Shaping a helical minibinder against a DUF86 domain-containing protein

This site on a DUF86 domain-containing protein from Bacillota posed a problem of mixed chemistry. Its helices displayed leucine and methionine side chains among lysines and glutamate, so a partner had to cover greasy surface while leaving charged groups access to water or an opposite charge. Every structure and binding outcome described here was computed, not measured.

Target sequence: MVDKEVVQHKIGIIEDNLAKLETLAELTPENFLDKFYYIESAKHLLQVSIEAMLDIAHHIIARERFRTPKTYAEAFLILTEQEILPQKKGLAFLQMAKFRNRVVHLYHDVDDKEVYLILKMNLDDFREFVRAVVKTFL

Starting binder sequence: SRRERKRELIELWYELMREGIIEWYEEEREDREDEDEDELEAVREQFRRFMEDLRESYEEKLAAV

This is the structural model for those sequences.
Amino acid sequence: MVDKEVVQHKIGIIEDNLAKLETLAELTPENFLDKFYYIESAKHLLQVSIEAMLDIAHHIIARERFRTPKTYAEAFLILTEQEILPQKKGLAFLQMAKFRNRVVHLYHDVDDKEVYLILKMNLDDFREFVRAVVKTFL
Amino acid sequence: SRRERKRELIELWYELMREGIIEWYEEEREDREDEDEDELEAVREQFRRFMEDLRESYEEKLAAV
């Protein structure tokens, strides 16, 4: 049985961070890329939010007794297999997990241009994950 | 212009997503090098699905510009 309090806590983290990420997304490319603290804040907020989504996904997988993920990132693909996440969104979530892995393991090799693109193109994917989890388990 | 800048962001996003799919595909094939052909075909089918989903999303984003 999915623990609703654990899931709700992690959703709160995602939503708080997303509000801050939306503020950063209002910056022009020139202003965002000119200040290391904008870039590093975005990287951190994205990392923590993606980790919270992966933690929710792994929690669901364990409590629902779905197949065991081979990798940390595979949790998202399992949720698309179970139709908890839309199939067409599996790509976006896989890319988020790969981005998080690069931030954690290859910190100095993360492309600032990619960070800015995520702010402009992908923030709604976080909200869609939250809505899908709320719809199914809360 | 604003429309030109948005198209440029969509093009860059598309290329980053496409590179990510190819990278995932290469890793999945490498991990399954010793597995049977049915497992490899499942990976190829997922790759085709990712590429189609990307194409559809790209076209939707351009149409909204």

The 65-residue binder met the target with two helices. The first ran past target L117, M121, L91, L94 and K98, while the second reached L77, K88, L91, L94 and M121. Each round made replacements in the best binder so far, called the baseline.

Round 1 replaced L with A at position 9 and E with F at position 23, both in the first helix. The leucine had rested on target L117, and the glutamate had grazed K98. With these replacements, predicted binding was weakened. No reliable bound arrangement emerged, so lost nonpolar coverage at position 9 was only one possible cause.

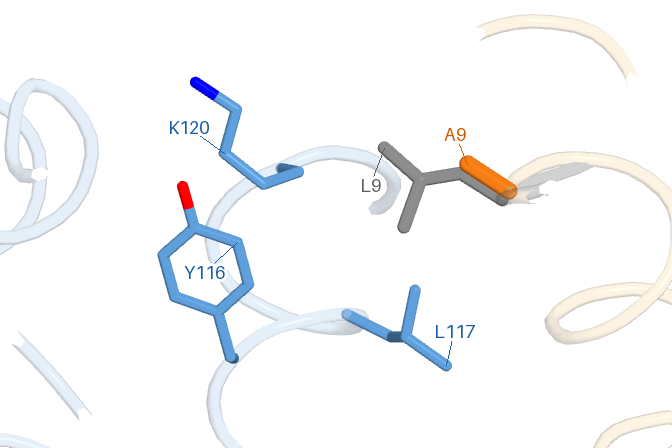
L to A at position 9, with the old side chain gray, the new one orange, and target Y116, L117 and K120 blue. These views use one predicted model apiece and draw its polar contacts as dashes; a bond that most other predictions lack is treated as absent in the text.

Round 2 combined L to E at position 12 with two second-helix replacements, D to G at position 53 and S to V at position 57. Binder L12 had touched target L117, D53 had touched target K88, and S57 had lacked a steady partner. The modeled complex suggested tighter binding, and this became the baseline. E12 kept the L117 contact and formed a salt bridge with target K113, while G53 and V57 brushed K88. Binder L9 and I10 also reached target M121, and W13 hydrogen-bonded to target N122. Charge pairing or better seating could have helped, but no replacement was isolated.

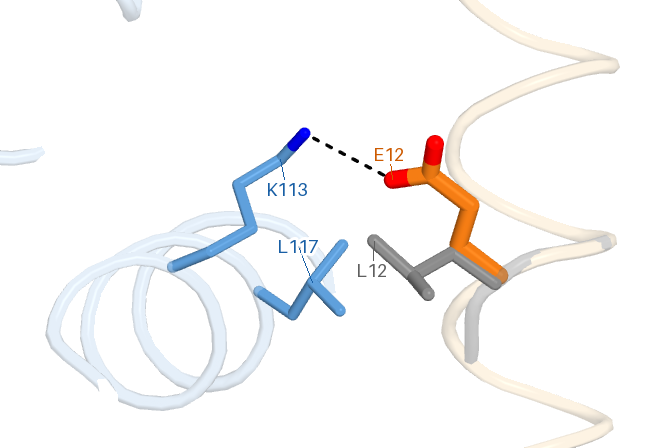
L to E at position 12, beside target K113 and L117.

Round 3 tried I to V at position 10, which had touched target M121, and L to I at position 54, which had touched target L91. The variant was predicted to bind less tightly than the baseline. It could not be placed confidently, though the result hinted that even conservative changes of shape mattered.

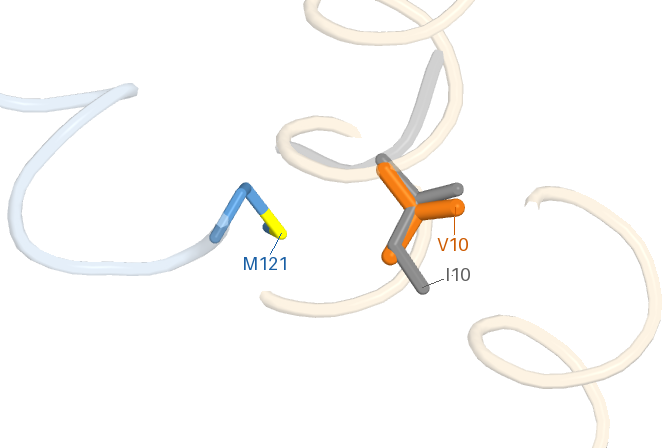
I to V at position 10, beside target M121.

Round 4 introduced L to E at position 16 and G to A at position 53. The leucine had lain against target E114, and the glycine had skimmed K88. Predicted binding was greatly weakened. No dependable complex was available, but repulsion between the new glutamate and target E114 was a plausible cause.

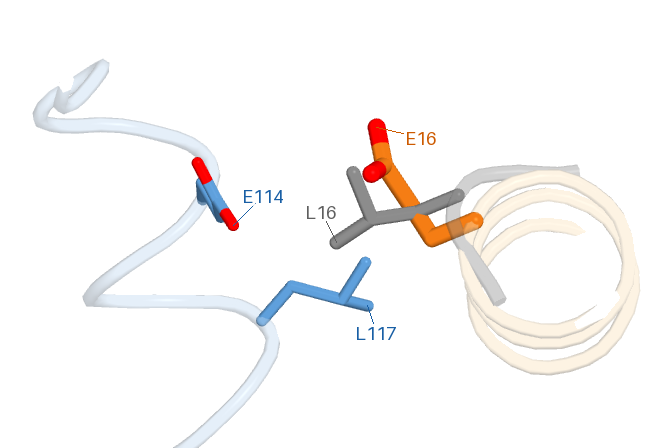
L to E at position 16, beside target E114 and L117.

Round 5 paired F to W at position 50 with V to N at position 57. The phenylalanine had covered target G90, L91 and L94, while the valine had brushed K88. The model suggested looser binding. W50 additionally reached target L77, N57 grazed K89, and binder M17 gained target A92, but binder E60 lost a salt bridge to K88. The larger ring may have shifted the helix, trading that pairing for extra contact.

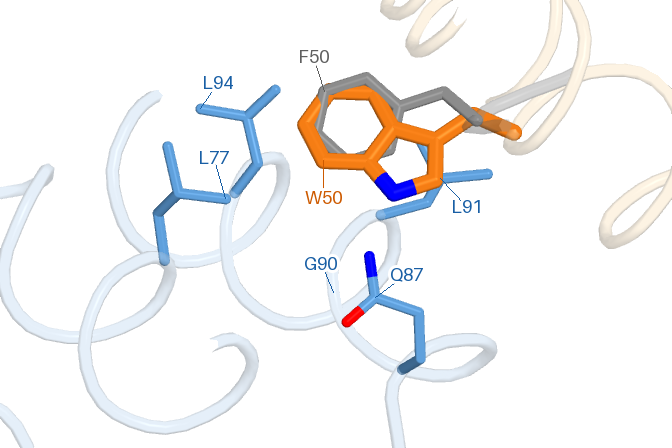
F to W at position 50, among target L77, G90, L91 and L94.

Round 6 made W to T at position 13 and F to V at position 50. The tryptophan had engaged target M121 and N122, and the phenylalanine the patch around L91. This variant was expected to bind far less tightly. Its placement was uncertain, but removing both aromatic rings probably stripped away much buried surface.

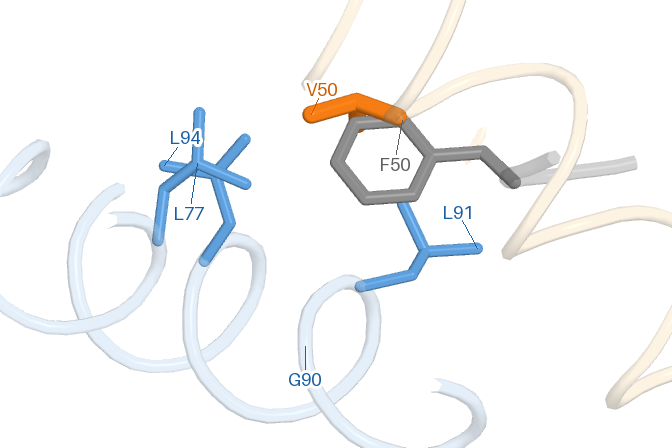
F to V at position 50, among target L77, G90, L91 and L94.

Round 7 combined R to E at position 2, R to L at position 29 and K to R at position 61. Only the lysine had made steady contact, touching target M121 and hydrogen-bonding to its backbone. Computed binding was weakened. R61 kept both interactions and the other two stayed uninvolved, yet binder E60 lost its bridge to target K88. The local contacts did not explain that loss.

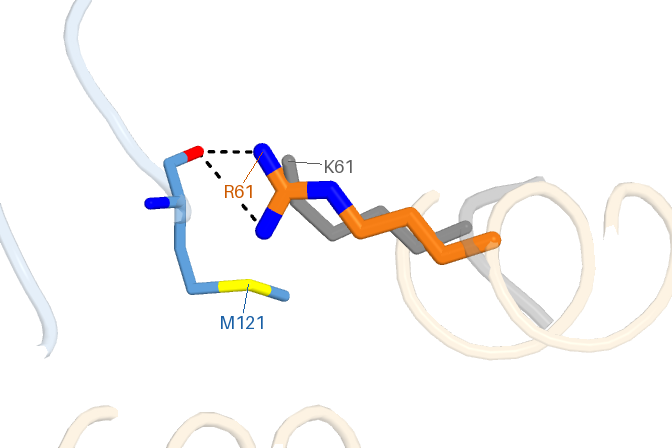
K to R at position 61, beside target M121.

Round 8 tried F to L at position 50 and K to F at position 61, whose original residues had met the target's L91 patch and M121, respectively. Modeling suggested much looser binding, with no trustworthy arrangement. A phenylalanine side chain cannot donate lysine's hydrogen bond, and leucine presumably covered the patch less fully than a ring.

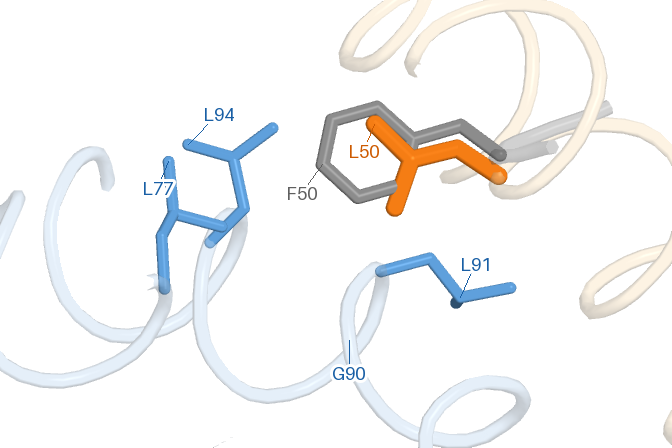
F to L at position 50, among target L77, G90, L91 and L94.

Round 9 introduced Q to V at position 46, which had no steady partner, and L to M at position 54, which had touched target L91. The variant was predicted to bind less tightly. V46 stayed uninvolved and M54 still met L91, but binder M17 lost its own contact there, perhaps displaced by the longer side chain.

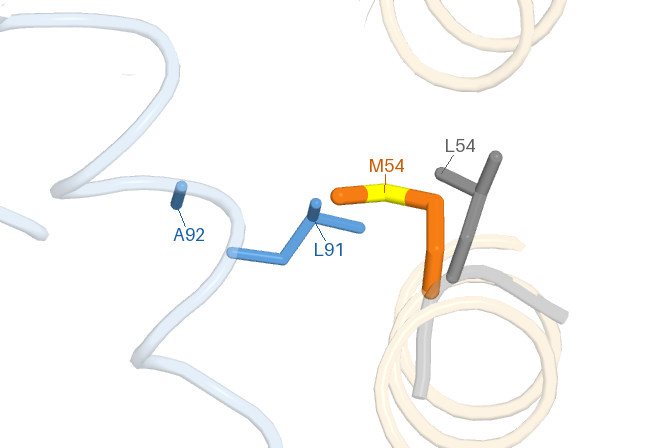
L to M at position 54, beside target L91 and A92.

Round 10 paired D to Q at position 36, a loop site without steady target contact, with F to L at position 50, over target G90, L91 and L94. Predicted binding was weakened, and the new contacts could not be established. Loss of the ring seemed the likelier cause, consistent with round 8.

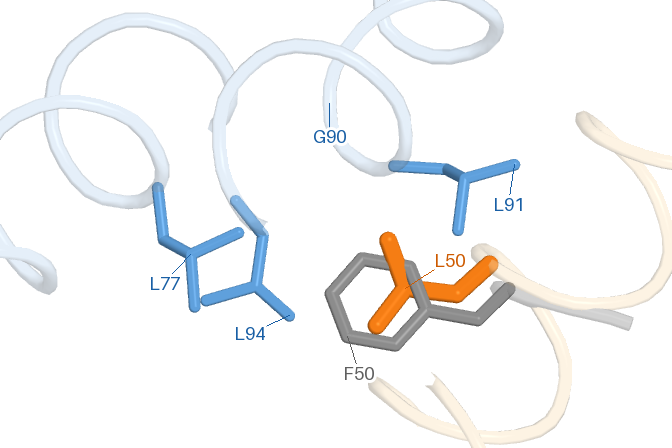
F to L at position 50, facing target L77, G90, L91 and L94.

Round 11 made L to V at position 9, which had spanned target L117 and M121, and L to M at position 54, against target L91. The modeled complex suggested looser binding. The shorter V9 retained only M121. M54 kept L91, while binder M17 again lost it, despite gaining a backbone hydrogen bond with target Q95. That repetition strengthened the suspicion that M54 disturbed its neighbor.

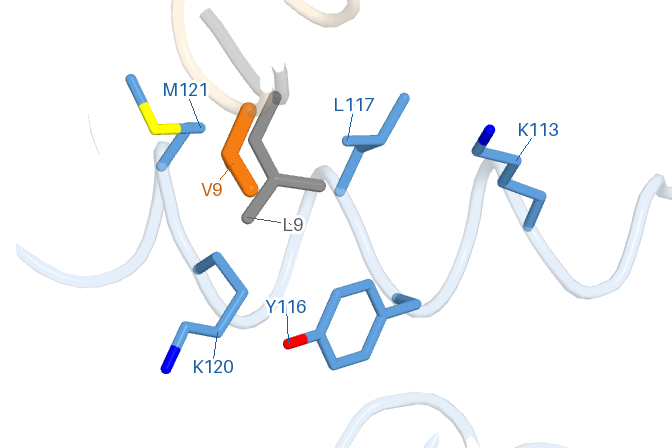
L to V at position 9, near target L117, K120 and M121.

Round 12 tried L to N at position 16, previously against target E114, and G to Q at position 53, previously just reaching target K88. This variant was expected to bind less tightly. Q53 contacted target K88 and L91 and hydrogen-bonded to the backbone of Q87 and L91, but N16 only grazed E114 and L117. Binder L9, E12 and W13 lost their respective links to target M121, K113 and N122. Losses along the first helix apparently outweighed gains on the second.

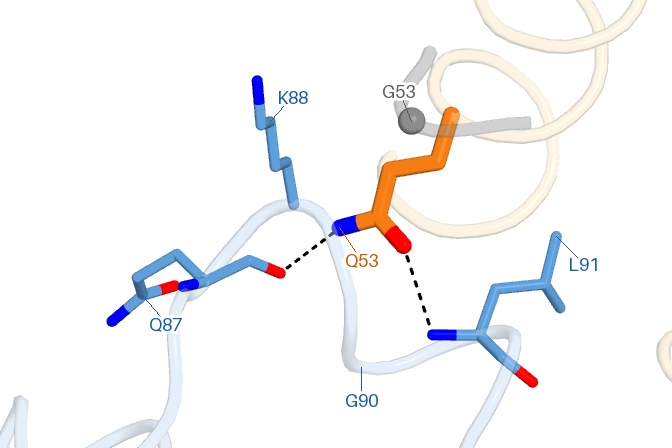
G to Q at position 53, near target Q87, K88 and L91.

Round 13 introduced E to F at position 39, which had no steady partner, and E to Q at position 60, which had paired with target K88. Computed binding was weakened, without a reliable complex. Neutral glutamine cannot form a salt bridge, a reasonable explanation, though the added phenylalanine could also have contributed.

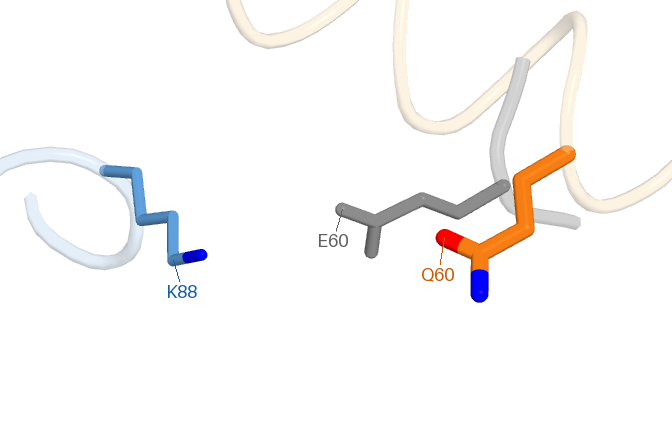
E to Q at position 60, beside target K88.

Round 14 combined E to V at position 12 and L to A at position 16. The glutamate had engaged target K113 and L117, and the leucine E114. The model suggested looser binding. V12 merely brushed L117, A16 had no steady contact, and binder W13 lost its hydrogen bond to target N122, although M17 gained target A92. Shorter side chains probably left this helix less supported.

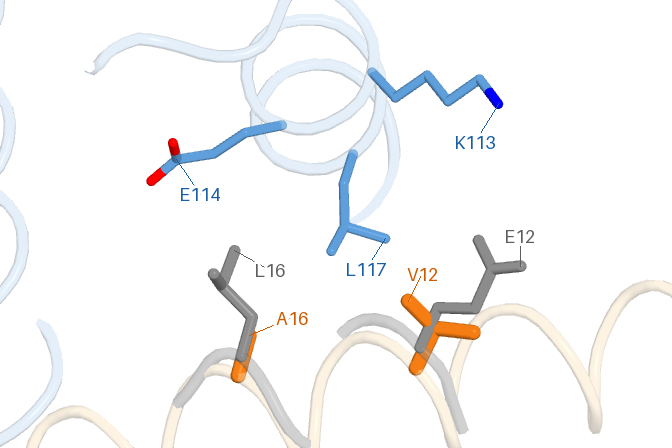
E to V at position 12 and L to A at position 16, near target K113, E114 and L117.

Round 15 made L to K at position 9, E to Q at position 27 and F to W at position 50. The leucine had covered target L117 and M121, the glutamate had paired with K98, and the phenylalanine had covered the L91 patch. The variant was predicted to bind far less tightly and could not be placed reliably. A charge on greasy surface, a missing salt bridge and a bulkier ring were all possible causes.

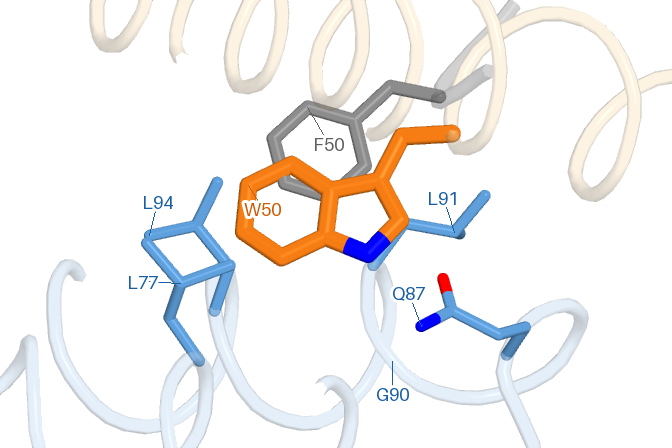
F to W at position 50, facing target L77, G90, L91 and L94.

Round 16 paired E to R at position 19, which had no steady partner, with I to L at position 21, which had touched target L91. Predicted binding was greatly improved, and this became the baseline. R19 remained uninvolved and L21 still met L91, while binder M17 gained target A92, and binder E56 and V57 settled against target K88. Leucine's different branching may have allowed closer seating, or arginine may have stabilized the acidic binder. The contacts could not distinguish these explanations.

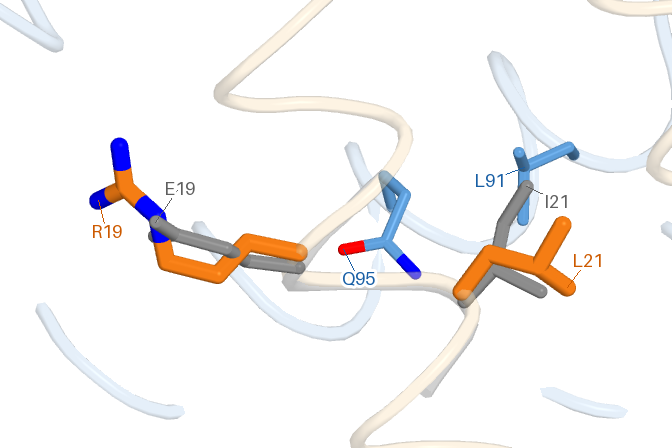
I to L at position 21 and E to R at position 19, with target L91 and Q95.

Round 17 tried R to E at position 48, which had no steady partner, and K to R at position 61, which had hydrogen-bonded to the target's M121 backbone. The modeled complex suggested much looser binding. E48 stayed uninvolved. R61 kept the bond and touched M121, but approached the positive target K89. Binder L16 gained target L117, while E56 and V57 lost their packing against K88. Repulsion may have unsettled the second helix, though none was seen in round 7.

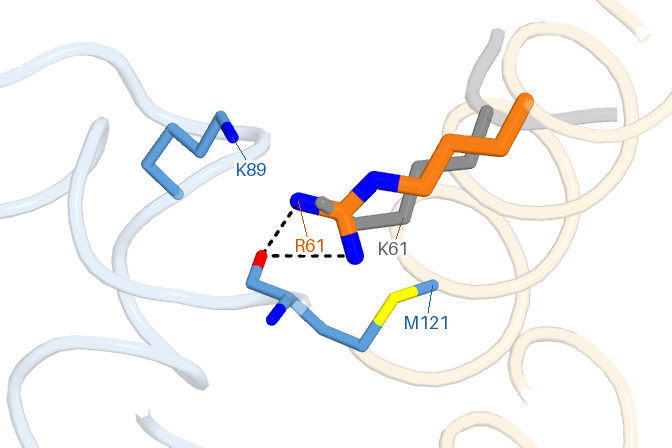
K to R at position 61, near target K89 and M121.

Round 18 introduced E to K at position 12, which had rested on target L117, and W to T at position 13, which had engaged target M121 and N122. This variant was expected to bind far less tightly, and its arrangement was uncertain. As in round 6, losing tryptophan was a likely cause, while lysine might also have repelled target K113.

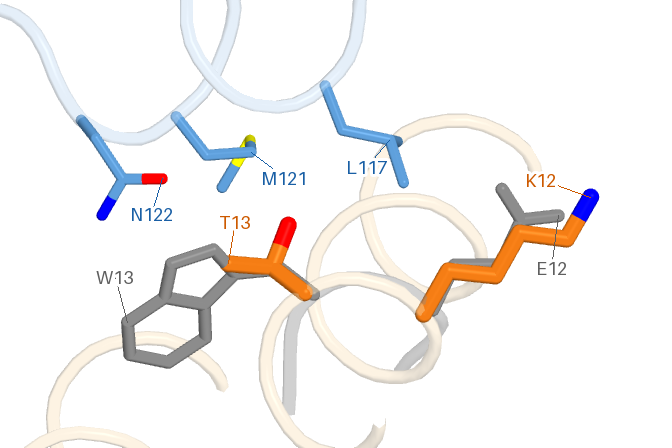
W to T at position 13 and E to K at position 12, near target L117, M121 and N122.

The best design came from round 16, with a confidently modeled interface and far better predicted binding than the start. It carried E12, G53 and V57 from round 2, together with R19 and L21.

Final binder sequence: SRRERKRELIEEWYELMRRGLIEWYEEEREDREDEDEDELEAVREQFRRFMEGLREVYEEKLAAV

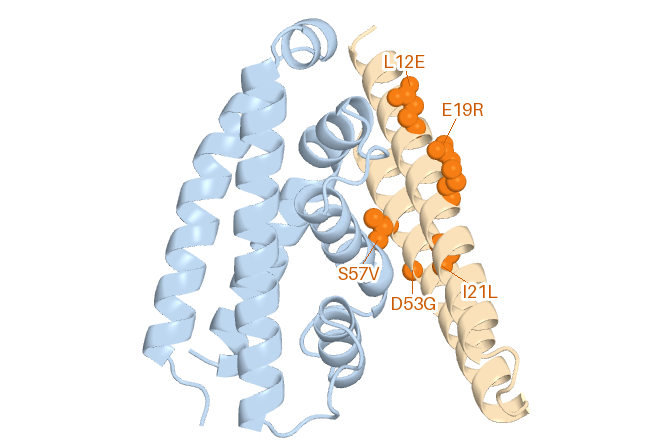
The final complex, with the target pale blue, the binder pale orange and side chains differing from the start as orange spheres.

The predictions favored a binder that covered two nonpolar patches. Around target L117 and M121, that meant L9, I10 and W13, whose ring offered both bulk and a hydrogen bond to target N122, supported by E12 and L16. Around target L91 and L94, it meant M17, L21, W24, F50 and L54. Polar partners completed the interface: binder E27 for target K98, E60 for K88, and K61 for the M121 backbone.

Because replacements came in groups, individual preferences remained inferences. The predictions disfavored shortening the first helix's contact residues, putting acid against target E114, and neutralizing the glutamates that paired with target lysines. They also preferred phenylalanine at position 50 to larger or smaller residues, leucine at 54 to isoleucine or methionine, and lysine at 61 to arginine or phenylalanine. Added contacts at one position were generally not favored when they cost established contacts elsewhere.